# Fitting an antibody to the surface of NapD

How do you grip a protein surface where greasy side chains, exposed backbone and charged groups lie side by side? That is the problem posed by this site on the chaperone NapD from Coriobacteriia. A binder has to cover nonpolar patches on a helix and a neighboring strand while leaving the polar groups either a partner or access to water.

The NapD sequence: MVISSLVVNAVADKASTAAEALAAIPGVEVHGCEEGKIVVTIEAETSVESHDIAATFMDIEGVYGVGLVYFNFEDDPTVNPSRVSGDRSPAE

The starting antibody Fv: VH: QVQLVQSGAEVKKPGASVKVSCKASGYTFTDSAINWVRQAPGQGLEWMGEIFPESGNTYYDEKFQGRVTMTRDTSISTAYMELSRLRSDDTAVYYCARLNLYQGFGFDYWGQGTTVTVSS VL: DIQMTQSPSFLSASVGDRVTITCRASQSVLKSVAWYQQKPEKAPKRLIYKASKSDSGVPSRFSGSGSGTEFTLTISSLQPEDFATYYCQQDYSHTSTFGQGTKLEIK

Computed backbone of the complex, before any changes:
Amino acid sequence: MVISSLVVNAVADKASTAAEALAAIPGVEVHGCEEGKIVVTIEAETSVESHDIAATFMDIEGVYGVGLVYFNFEDDPTVNPSRVSGDRSPAE
Amino acid sequence: QVQLVQSGAEVKKPGASVKVSCKASGYTFTDSAINWVRQAPGQGLEWMGEIFPESGNTYYDEKFQGRVTMTRDTSISTAYMELSRLRSDDTAVYYCARLNLYQGFGFDYWGQGTTVTVSS
Amino acid sequence: DIQMTQSPSFLSASVGDRVTITCRASQSVLKSVAWYQQKPEKAPKRLIYKASKSDSGVPSRFSGSGSGTEFTLTISSLQPEDFATYYCQQDYSHTSTFGQGTKLEIK
């Protein structure tokens, strides 16, 4: 069992639709969306499975960046999200 | 069509600063991030950082931390890169390049490059 | 810091040859890899993005593949105008790095 945390960067006018698309993926939870920065977790059986799921995020309309924050973390995403680079954003 | 046009060649002494401009045309400037990449003579490409024109937010490679400043003027669709405390190993061609935010991932258009020569 | 290691650094080939250039990332970058062609005294030109997607106007003989840490650029039948230097780039997360380049020369 592997839990990974990522930030998905989407352009502002696509961010809501992108968050909905992410939330629909099995094993993926959306924990926040602010100014095009969508914080997600992936729960998967293996690291390979988690990687394969994350790779599909790049094909979501309006996504221009994906960044891995951490993995092998249990159900407390607030512990490490402060290290997520939300710096890469087109809008404030 | 999409163009990025850069300012002309510069010759500088060690310790000086240089500011290179990059004027964008043929697209909505704020639909992009402008990236700066340099190439020393006979060497490969080195990413320096990026600026998001809408917000003015910048992200720099650690190698240039404290020496590089990227700015923009959205009213004239122009990005700027300033490198301070120049040294001879800053001699390079400096490129601006566009990340299209609606496509993402890599740089689809590049400026023509600006040669900066640092010599004593 | 994600390092991109290209191989080979130099490649000598003839017109009509099939050539393959490999890029290895120090950690997974998913499919966030682009490939560029650069001719002497010119700016780079993007050929491939998202590992395998071709830019508009790029000849079909250029193709990209890979995911994670291993990526390839393939030129299926080398043409005279293809002799250039090729770079891979990762654009994962908030950083970007280029491979050191592969100079493709006429044999």

All structures and outcomes here are computational predictions, untested at the bench. Antibody residues are marked HC (heavy chain) or LC (light chain) and numbered sequentially along each chain; unmarked residues belong to NapD. Each mutant is built on and compared with the working design, the best one so far.

## 1. LC p.Ser28Tyr

For this mutant, predicted affinity for NapD falls sharply relative to the starting design. LC Ser28, in CDR-L1, hydrogen bonds to His51 on the target helix. The tyrosine mutant cannot be placed reliably, so its contacts are unknown, but a long aromatic side chain may not fit where a short hydroxyl group does.

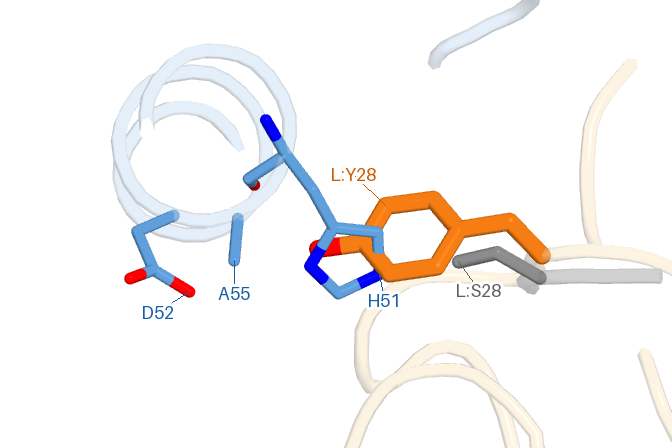
LC p.Ser28Tyr overlaid on the earlier pose near His51, Asp52 and Ala55, with the old side chain gray, the new one orange and target residues blue. These views use one predicted model apiece and draw its polar contacts as dashes; only those that persist from model to model count as bonds in the text.

## 2. HC p.Phe52Val and LC p.Ser93Ala

The predicted binding outcome for this pair, compared with the working design, is a loss. HC Phe52 in CDR-H2 rests against Tyr64, whereas valine makes no lasting contact. In CDR-L3, LC Ala93 settles against Gly67, but the pose shifts and HC Phe105 loses Val63. Removing the aromatic contact is a plausible cause, though neither mutation is tested alone.

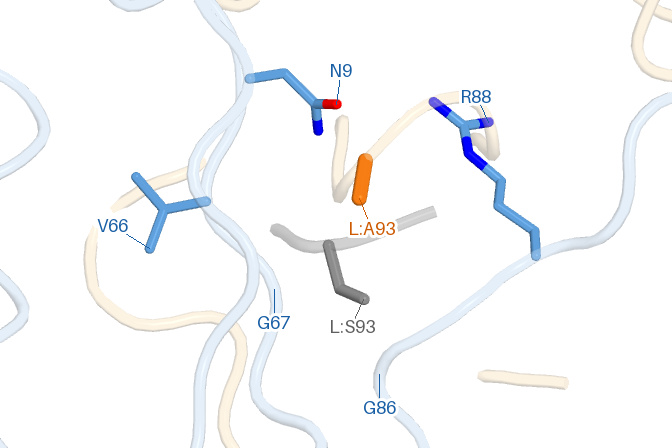
LC p.Ser93Ala beside Asn9, Val66 and Gly67.

## 3. HC p.Asn57Glu

With HC p.Asn57Glu, the antibody is predicted to bind more tightly. The original CDR-H2 asparagine has no stable partner, while the longer, negatively charged glutamate forms a salt bridge with Lys37. The pose also shifts, and the backbone of LC Gly68 gains a hydrogen bond to His51. Either contact could contribute, and the mutation joins the working design.

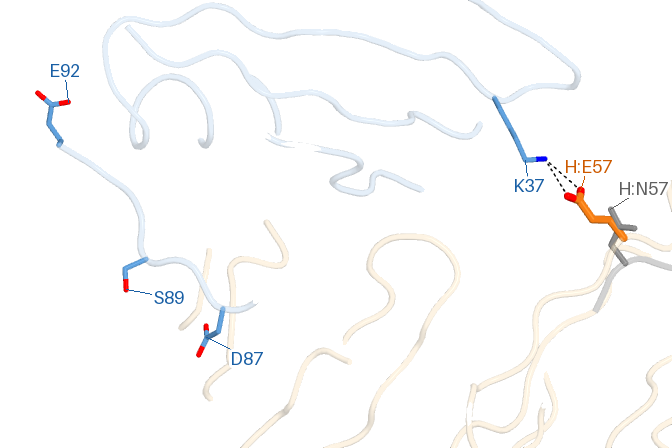
HC p.Asn57Glu with Lys37, Asp87, Ser89 and Glu92.

## 4. LC p.Tyr92Leu

For the LC p.Tyr92Leu mutant, modelled affinity rises relative to the working design. The CDR-L3 tyrosine lies along Val66, Gly67 and Leu68 and hydrogen bonds to the Leu68 backbone. Leucine instead nestles against Val66 and forms a backbone-to-backbone hydrogen bond with it, suggesting that a smaller side chain lets the loop meet the strand more closely.

Nearby, LC Leu30 picks up Ala55, LC Ser32 meets Met58, and LC Ser93 hydrogen bonds to Asn9. Both contacts gained in mutant 3 disappear. The leucine is carried forward alongside HC Glu57.

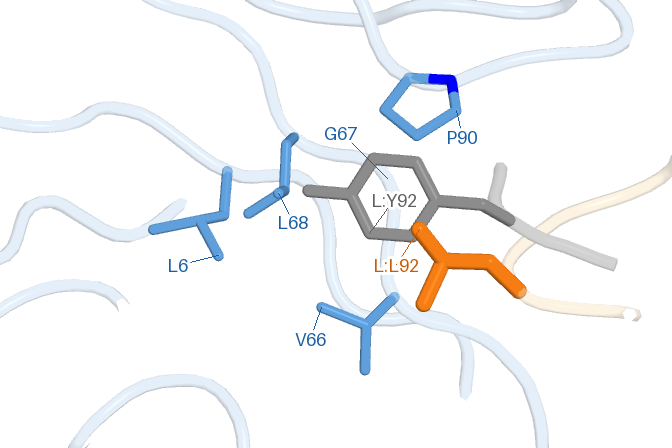
LC p.Tyr92Leu beside Val66, Gly67 and Leu68.

## 5. HC p.Tyr59Trp and HC p.Phe105Leu

Set against the working design, the computed outcome for these mutations is a large loss in binding. HC Phe105 in CDR-H3 spans Met58, Val63, Tyr64 and Gly65, but leucine only grazes Met58 and Tyr64. In CDR-H2, HC Trp59 gives up the tyrosine's faint contact with Lys37. LC Ser32 and LC Lys50 stop packing against Met58, although LC Lys31 gains a salt bridge to Asp59. Poorer coverage of Met58 may explain the result, but the two mutations' effects cannot be separated.

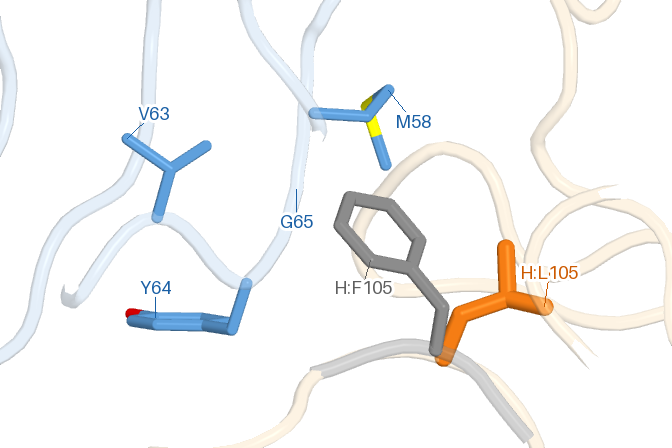
HC p.Phe105Leu with Met58, Val63, Tyr64 and Gly65.

## 6. HC p.Tyr59Gly

With HC p.Tyr59Gly, the antibody is expected to bind much like the working design. The tyrosine only brushes Lys37, and glycine has no regular contact at all. The ring thus seems dispensable, even though the hydrogen bond from LC Ser93 to Asn9 goes with it. The mutation is not kept.

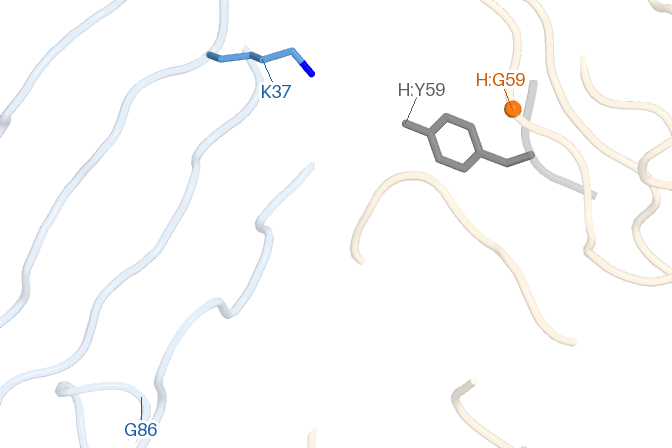
HC p.Tyr59Gly near Lys37 and Gly86.

## 7. LC p.Lys31Leu

For this CDR-L1 mutant, predicted affinity falls below that of the working design. LC Lys31 leans on Met58, and leucine reaches both Met58 and Ala55. LC Leu30 loses Ala55, while LC Lys50 gains a salt bridge to Asp59 and LC Ser93 meets Val66. These contacts do not readily explain the decline.

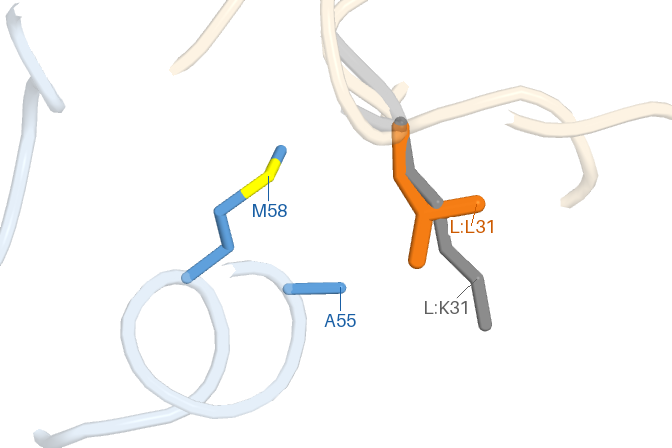
LC p.Lys31Leu near Ala55 and Met58, with the earlier binder overlaid on the new pose.

## 8. HC p.Asn100Asp

The modelled binding outcome for HC p.Asn100Asp, next to the working design, is a wash. Neither residue at this CDR-H3 position holds a contact with NapD, so the added negative charge presumably has little to attract or repel. The asparagine stays.

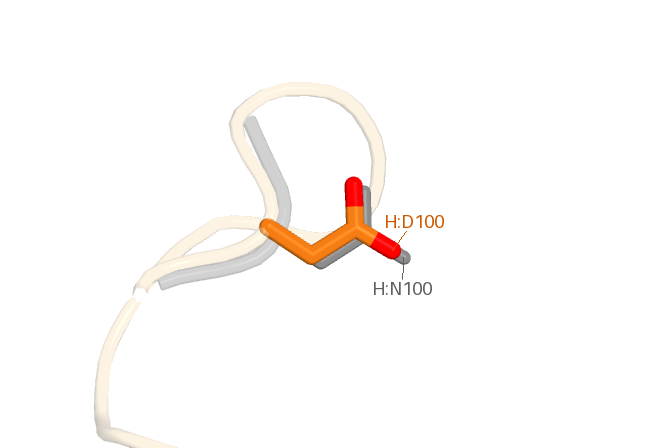
HC p.Asn100Asp, with no target residue close enough to draw.

## 9. HC p.Leu101Ile and LC p.Leu92Val

With these two mutations, the antibody is predicted to bind far more loosely. In CDR-H3, HC Ile101 keeps leucine's contacts with Val11 and Tyr64. LC Val92, however, loses the backbone hydrogen bond to Val66 and only skims the strand. HC Tyr102 also lets go of Asp13, hydrogen bond included, and HC Phe105 loses Val63. Both new side chains branch right beside the backbone, which may strain their loops, but neither can be singled out.

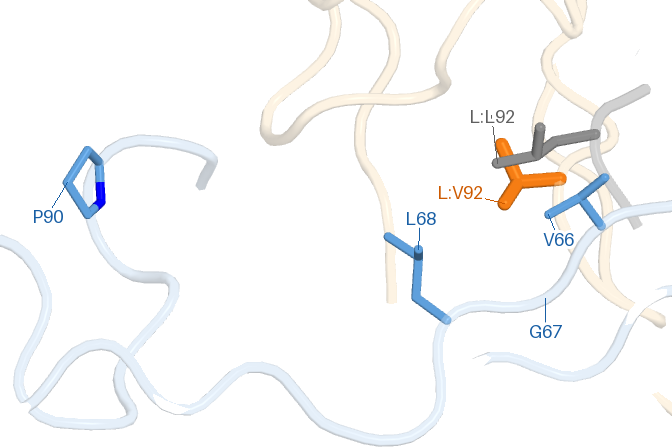
LC p.Leu92Val beside Val66, Gly67 and Leu68.

## 10. HC p.Phe105Val

For the HC p.Phe105Val mutant, computed affinity drops relative to the working design. Where phenylalanine covers Met58 and the stretch from Val63 to Gly65, valine makes only glancing contact with Met58 and Tyr64. LC Lys31 and LC Ser32 lose Met58 as well, so the ring may also help seat the light chain against the helix.

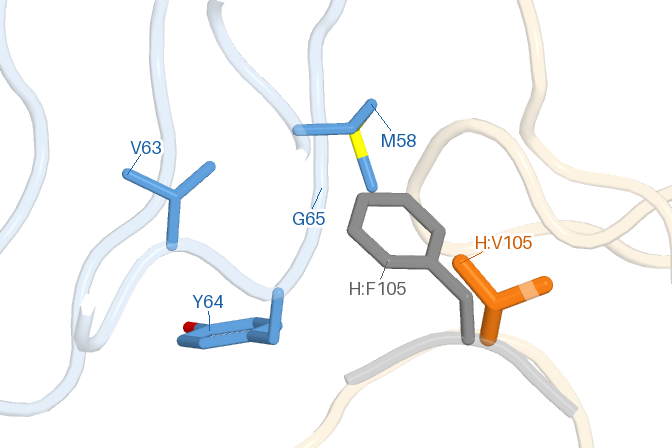
HC p.Phe105Val with Met58, Val63, Tyr64 and Gly65.

## 11. HC p.Leu101Ile and LC p.Thr95Ile

The predicted result for this pair, with the working design as the reference, is a large loss in binding. HC Ile101 again touches Val11 and Tyr64, and LC position 95 in CDR-L3 has no settled contact before or after. Elsewhere, HC Tyr102 stops packing against Asp13, and LC Ser93 loses its hydrogen bond to Asn9. Both mutants carrying HC Ile101 disturb the adjacent tyrosine, which casts suspicion on the isoleucine without isolating it.

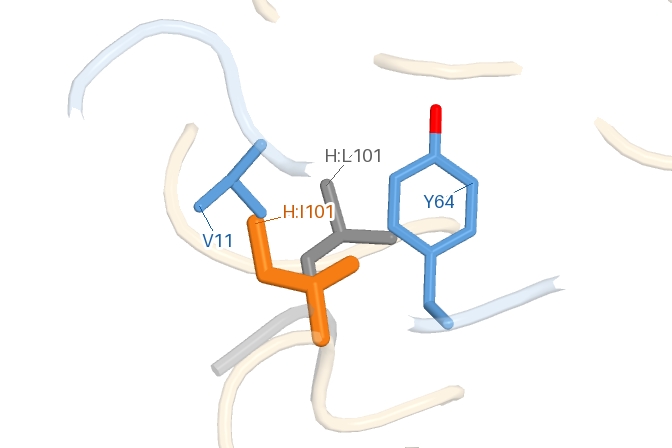
HC p.Leu101Ile with Val11 and Tyr64.

## 12. HC p.Phe52Trp

With HC p.Phe52Trp, binding is expected to be much looser than in the working design. Phenylalanine sits against Tyr64, but the tryptophan mutant yields no trustworthy pose for comparison. The double ring may be too bulky for this spot, though that remains a guess.

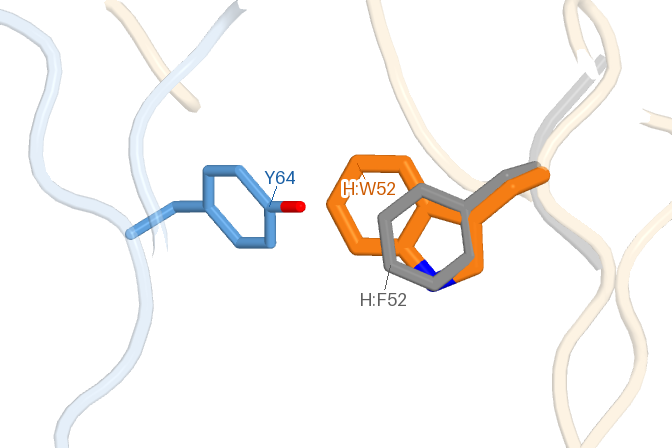
HC p.Phe52Trp overlaid on the earlier pose beside Tyr64.

## 13. HC p.Leu101Ala and HC p.Tyr102His

For this double CDR-H3 mutant, predicted affinity falls far below the working design's. HC Ala101 retains Tyr64 but no longer reaches Val11. HC His102 retains Val11 but loses tyrosine's packing against Asp13 and Lys14, along with the hydrogen bond to Asp13. Together, the shorter side chains appear to release this target loop. A restored salt bridge from HC Glu57 to Lys37 and a new hydrogen bond from LC His94 to Asn9 do not compensate.

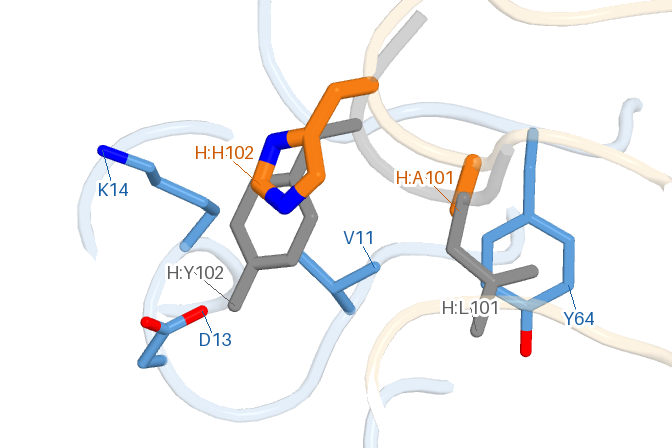
HC p.Leu101Ala and HC p.Tyr102His with Val11, Asp13, Lys14 and Tyr64.

## 14. LC p.Leu92Trp

The computed binding outcome for LC p.Leu92Trp, compared with the working design, is a heavy loss. Like the original tyrosine, tryptophan spreads over Val66, Gly67 and Leu68 but lacks the backbone hydrogen bond to Val66. HC Glu57 regains Lys37, again without rescuing the mutant. Both aromatics fare worse than leucine, suggesting that backbone pairing matters more here than broad side-chain coverage.

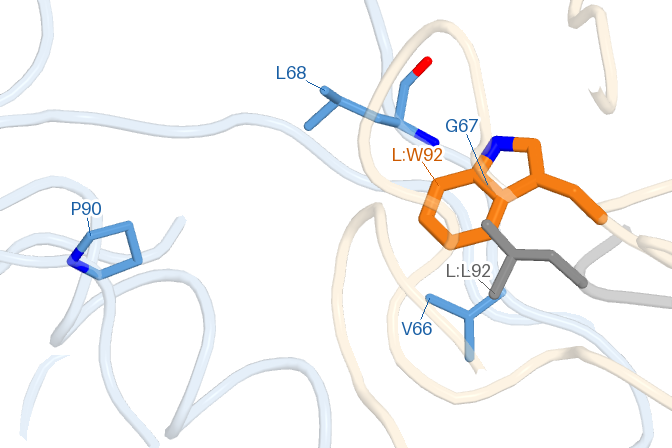
LC p.Leu92Trp beside Val66, Gly67 and Leu68.

## 15. HC p.Phe105Asn

With HC p.Phe105Asn, the modelled antibody binds more loosely than the working design. Small, polar asparagine keeps only a faint contact with Tyr64. The pose shifts, LC Lys31 and LC Ser32 leave Met58, and LC Ser93 loses Asn9, while LC Lys31 pairs with Asp59. As with leucine and valine, the likely problem is that nothing replaces the ring's broad nonpolar face.

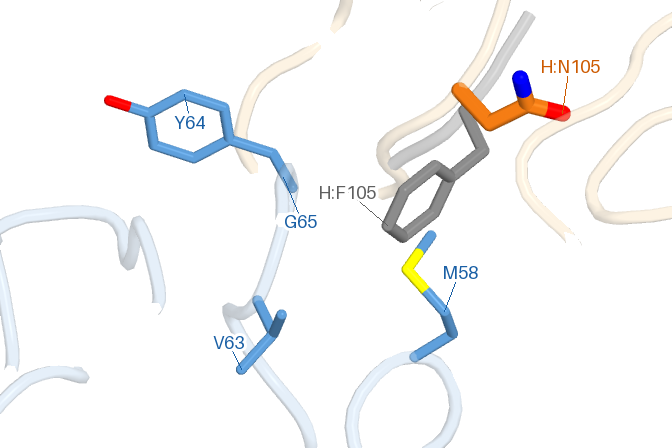
HC p.Phe105Asn with Met58, Val63, Tyr64 and Gly65.

## 16. LC p.Ser32Ala and LC p.Ser93Asn

For this pair, predicted affinity rises above that of the working design. In CDR-L1, LC Ala32 preserves serine's contact with Met58. LC Asn93 keeps the hydrogen bond to Asn9 and adds packing against Val66 and Gly67. A methyl group may suit methionine better than a hydroxyl does, and asparagine may fill the space by the strand more fully. Their separate contributions are unknown, and both are carried forward.

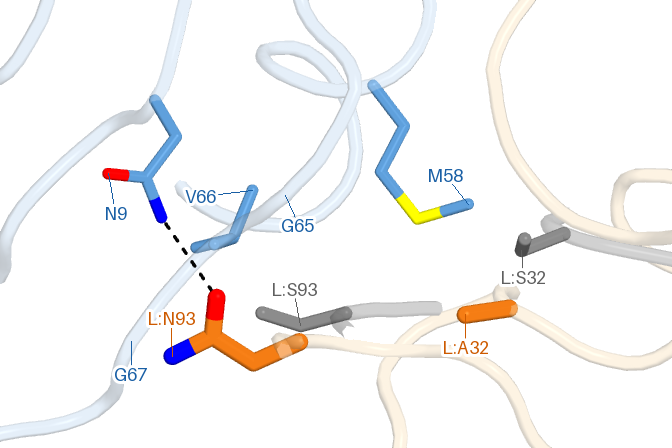
LC p.Ser32Ala and LC p.Ser93Asn with Asn9, Met58, Val66 and Gly67.

## 17. LC p.Leu30Phe

The expected binding outcome for LC p.Leu30Phe, against the working design, is a loss. This CDR-L1 leucine bridges helix and strand, touching His51, Ala54, Ala55, Met58 and Val66. Phenylalanine keeps His51 and the alanines but misses Met58 and Val66, and LC Leu92 loses a contact with Leu68. A flat, rigid ring seems to fit this junction less well.

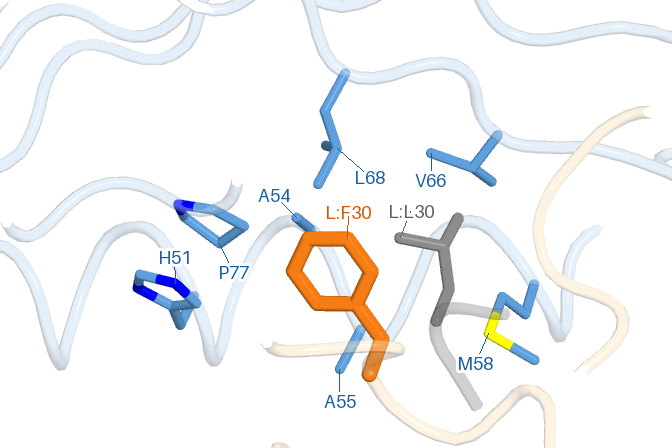
LC p.Leu30Phe with His51, Ala54, Ala55, Met58, Val66 and Leu68.

## What NapD wants from a binder

The best design is mutant 16, which carries HC p.Asn57Glu, LC p.Ser32Ala, LC p.Tyr92Leu and LC p.Ser93Asn. It is predicted to bind far better than the start, and its interface is modelled with confidence.

Its sequence: VH: QVQLVQSGAEVKKPGASVKVSCKASGYTFTDSAINWVRQAPGQGLEWMGEIFPESGETYYDEKFQGRVTMTRDTSISTAYMELSRLRSDDTAVYYCARLNLYQGFGFDYWGQGTTVTVSS VL: DIQMTQSPSFLSASVGDRVTITCRASQSVLKAVAWYQQKPEKAPKRLIYKASKSDSGVPSRFSGSGSGTEFTLTISSLQPEDFATYYCQQDLNHTSTFGQGTKLEIK

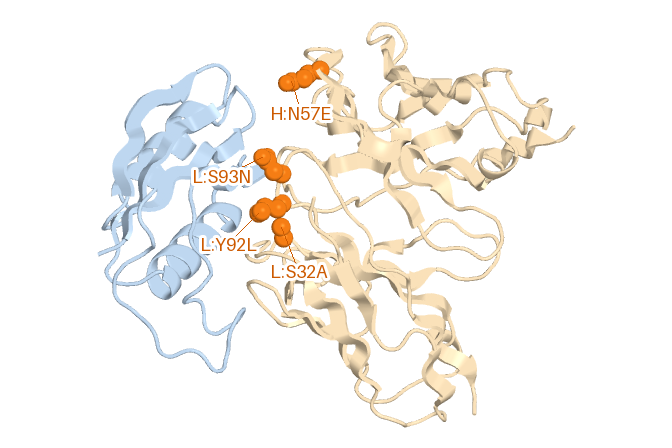
The whole final complex, with NapD pale blue, the antibody pale orange and the side chains that differ from the start as orange spheres.

On the heavy chain, the predictions favor a phenylalanine at HC 105 to cover Met58 and Val63 through Gly65, and another at HC 52 against Tyr64. They also favor HC Leu101 between Val11 and Tyr64, with HC Tyr102 hydrogen bonding to Asp13, though that evidence comes from double mutants. Glutamate is preferred to asparagine at HC 57, but its salt bridge comes and goes and is absent from the final interface.

On the light chain, they favor more compact residues: leucine at LC 30 to bridge helix and strand, and leucine at LC 92, where the backbone pairs with Val66. LC Lys31, LC Ala32 and LC Lys50 surround Met58, while the small polar side chains of LC Ser28 and LC Asn93 supply hydrogen bonds to His51 and Asn9.

The predictions argue against aromatic bulk at LC 28, 30 and 92, leucine at LC 31, tryptophan at HC 52 and smaller side chains at HC 105, and they suggest caution with isoleucine at HC 101. On this surface, they favor matching each side chain's size and shape to its patch over simply adding hydrophobic area.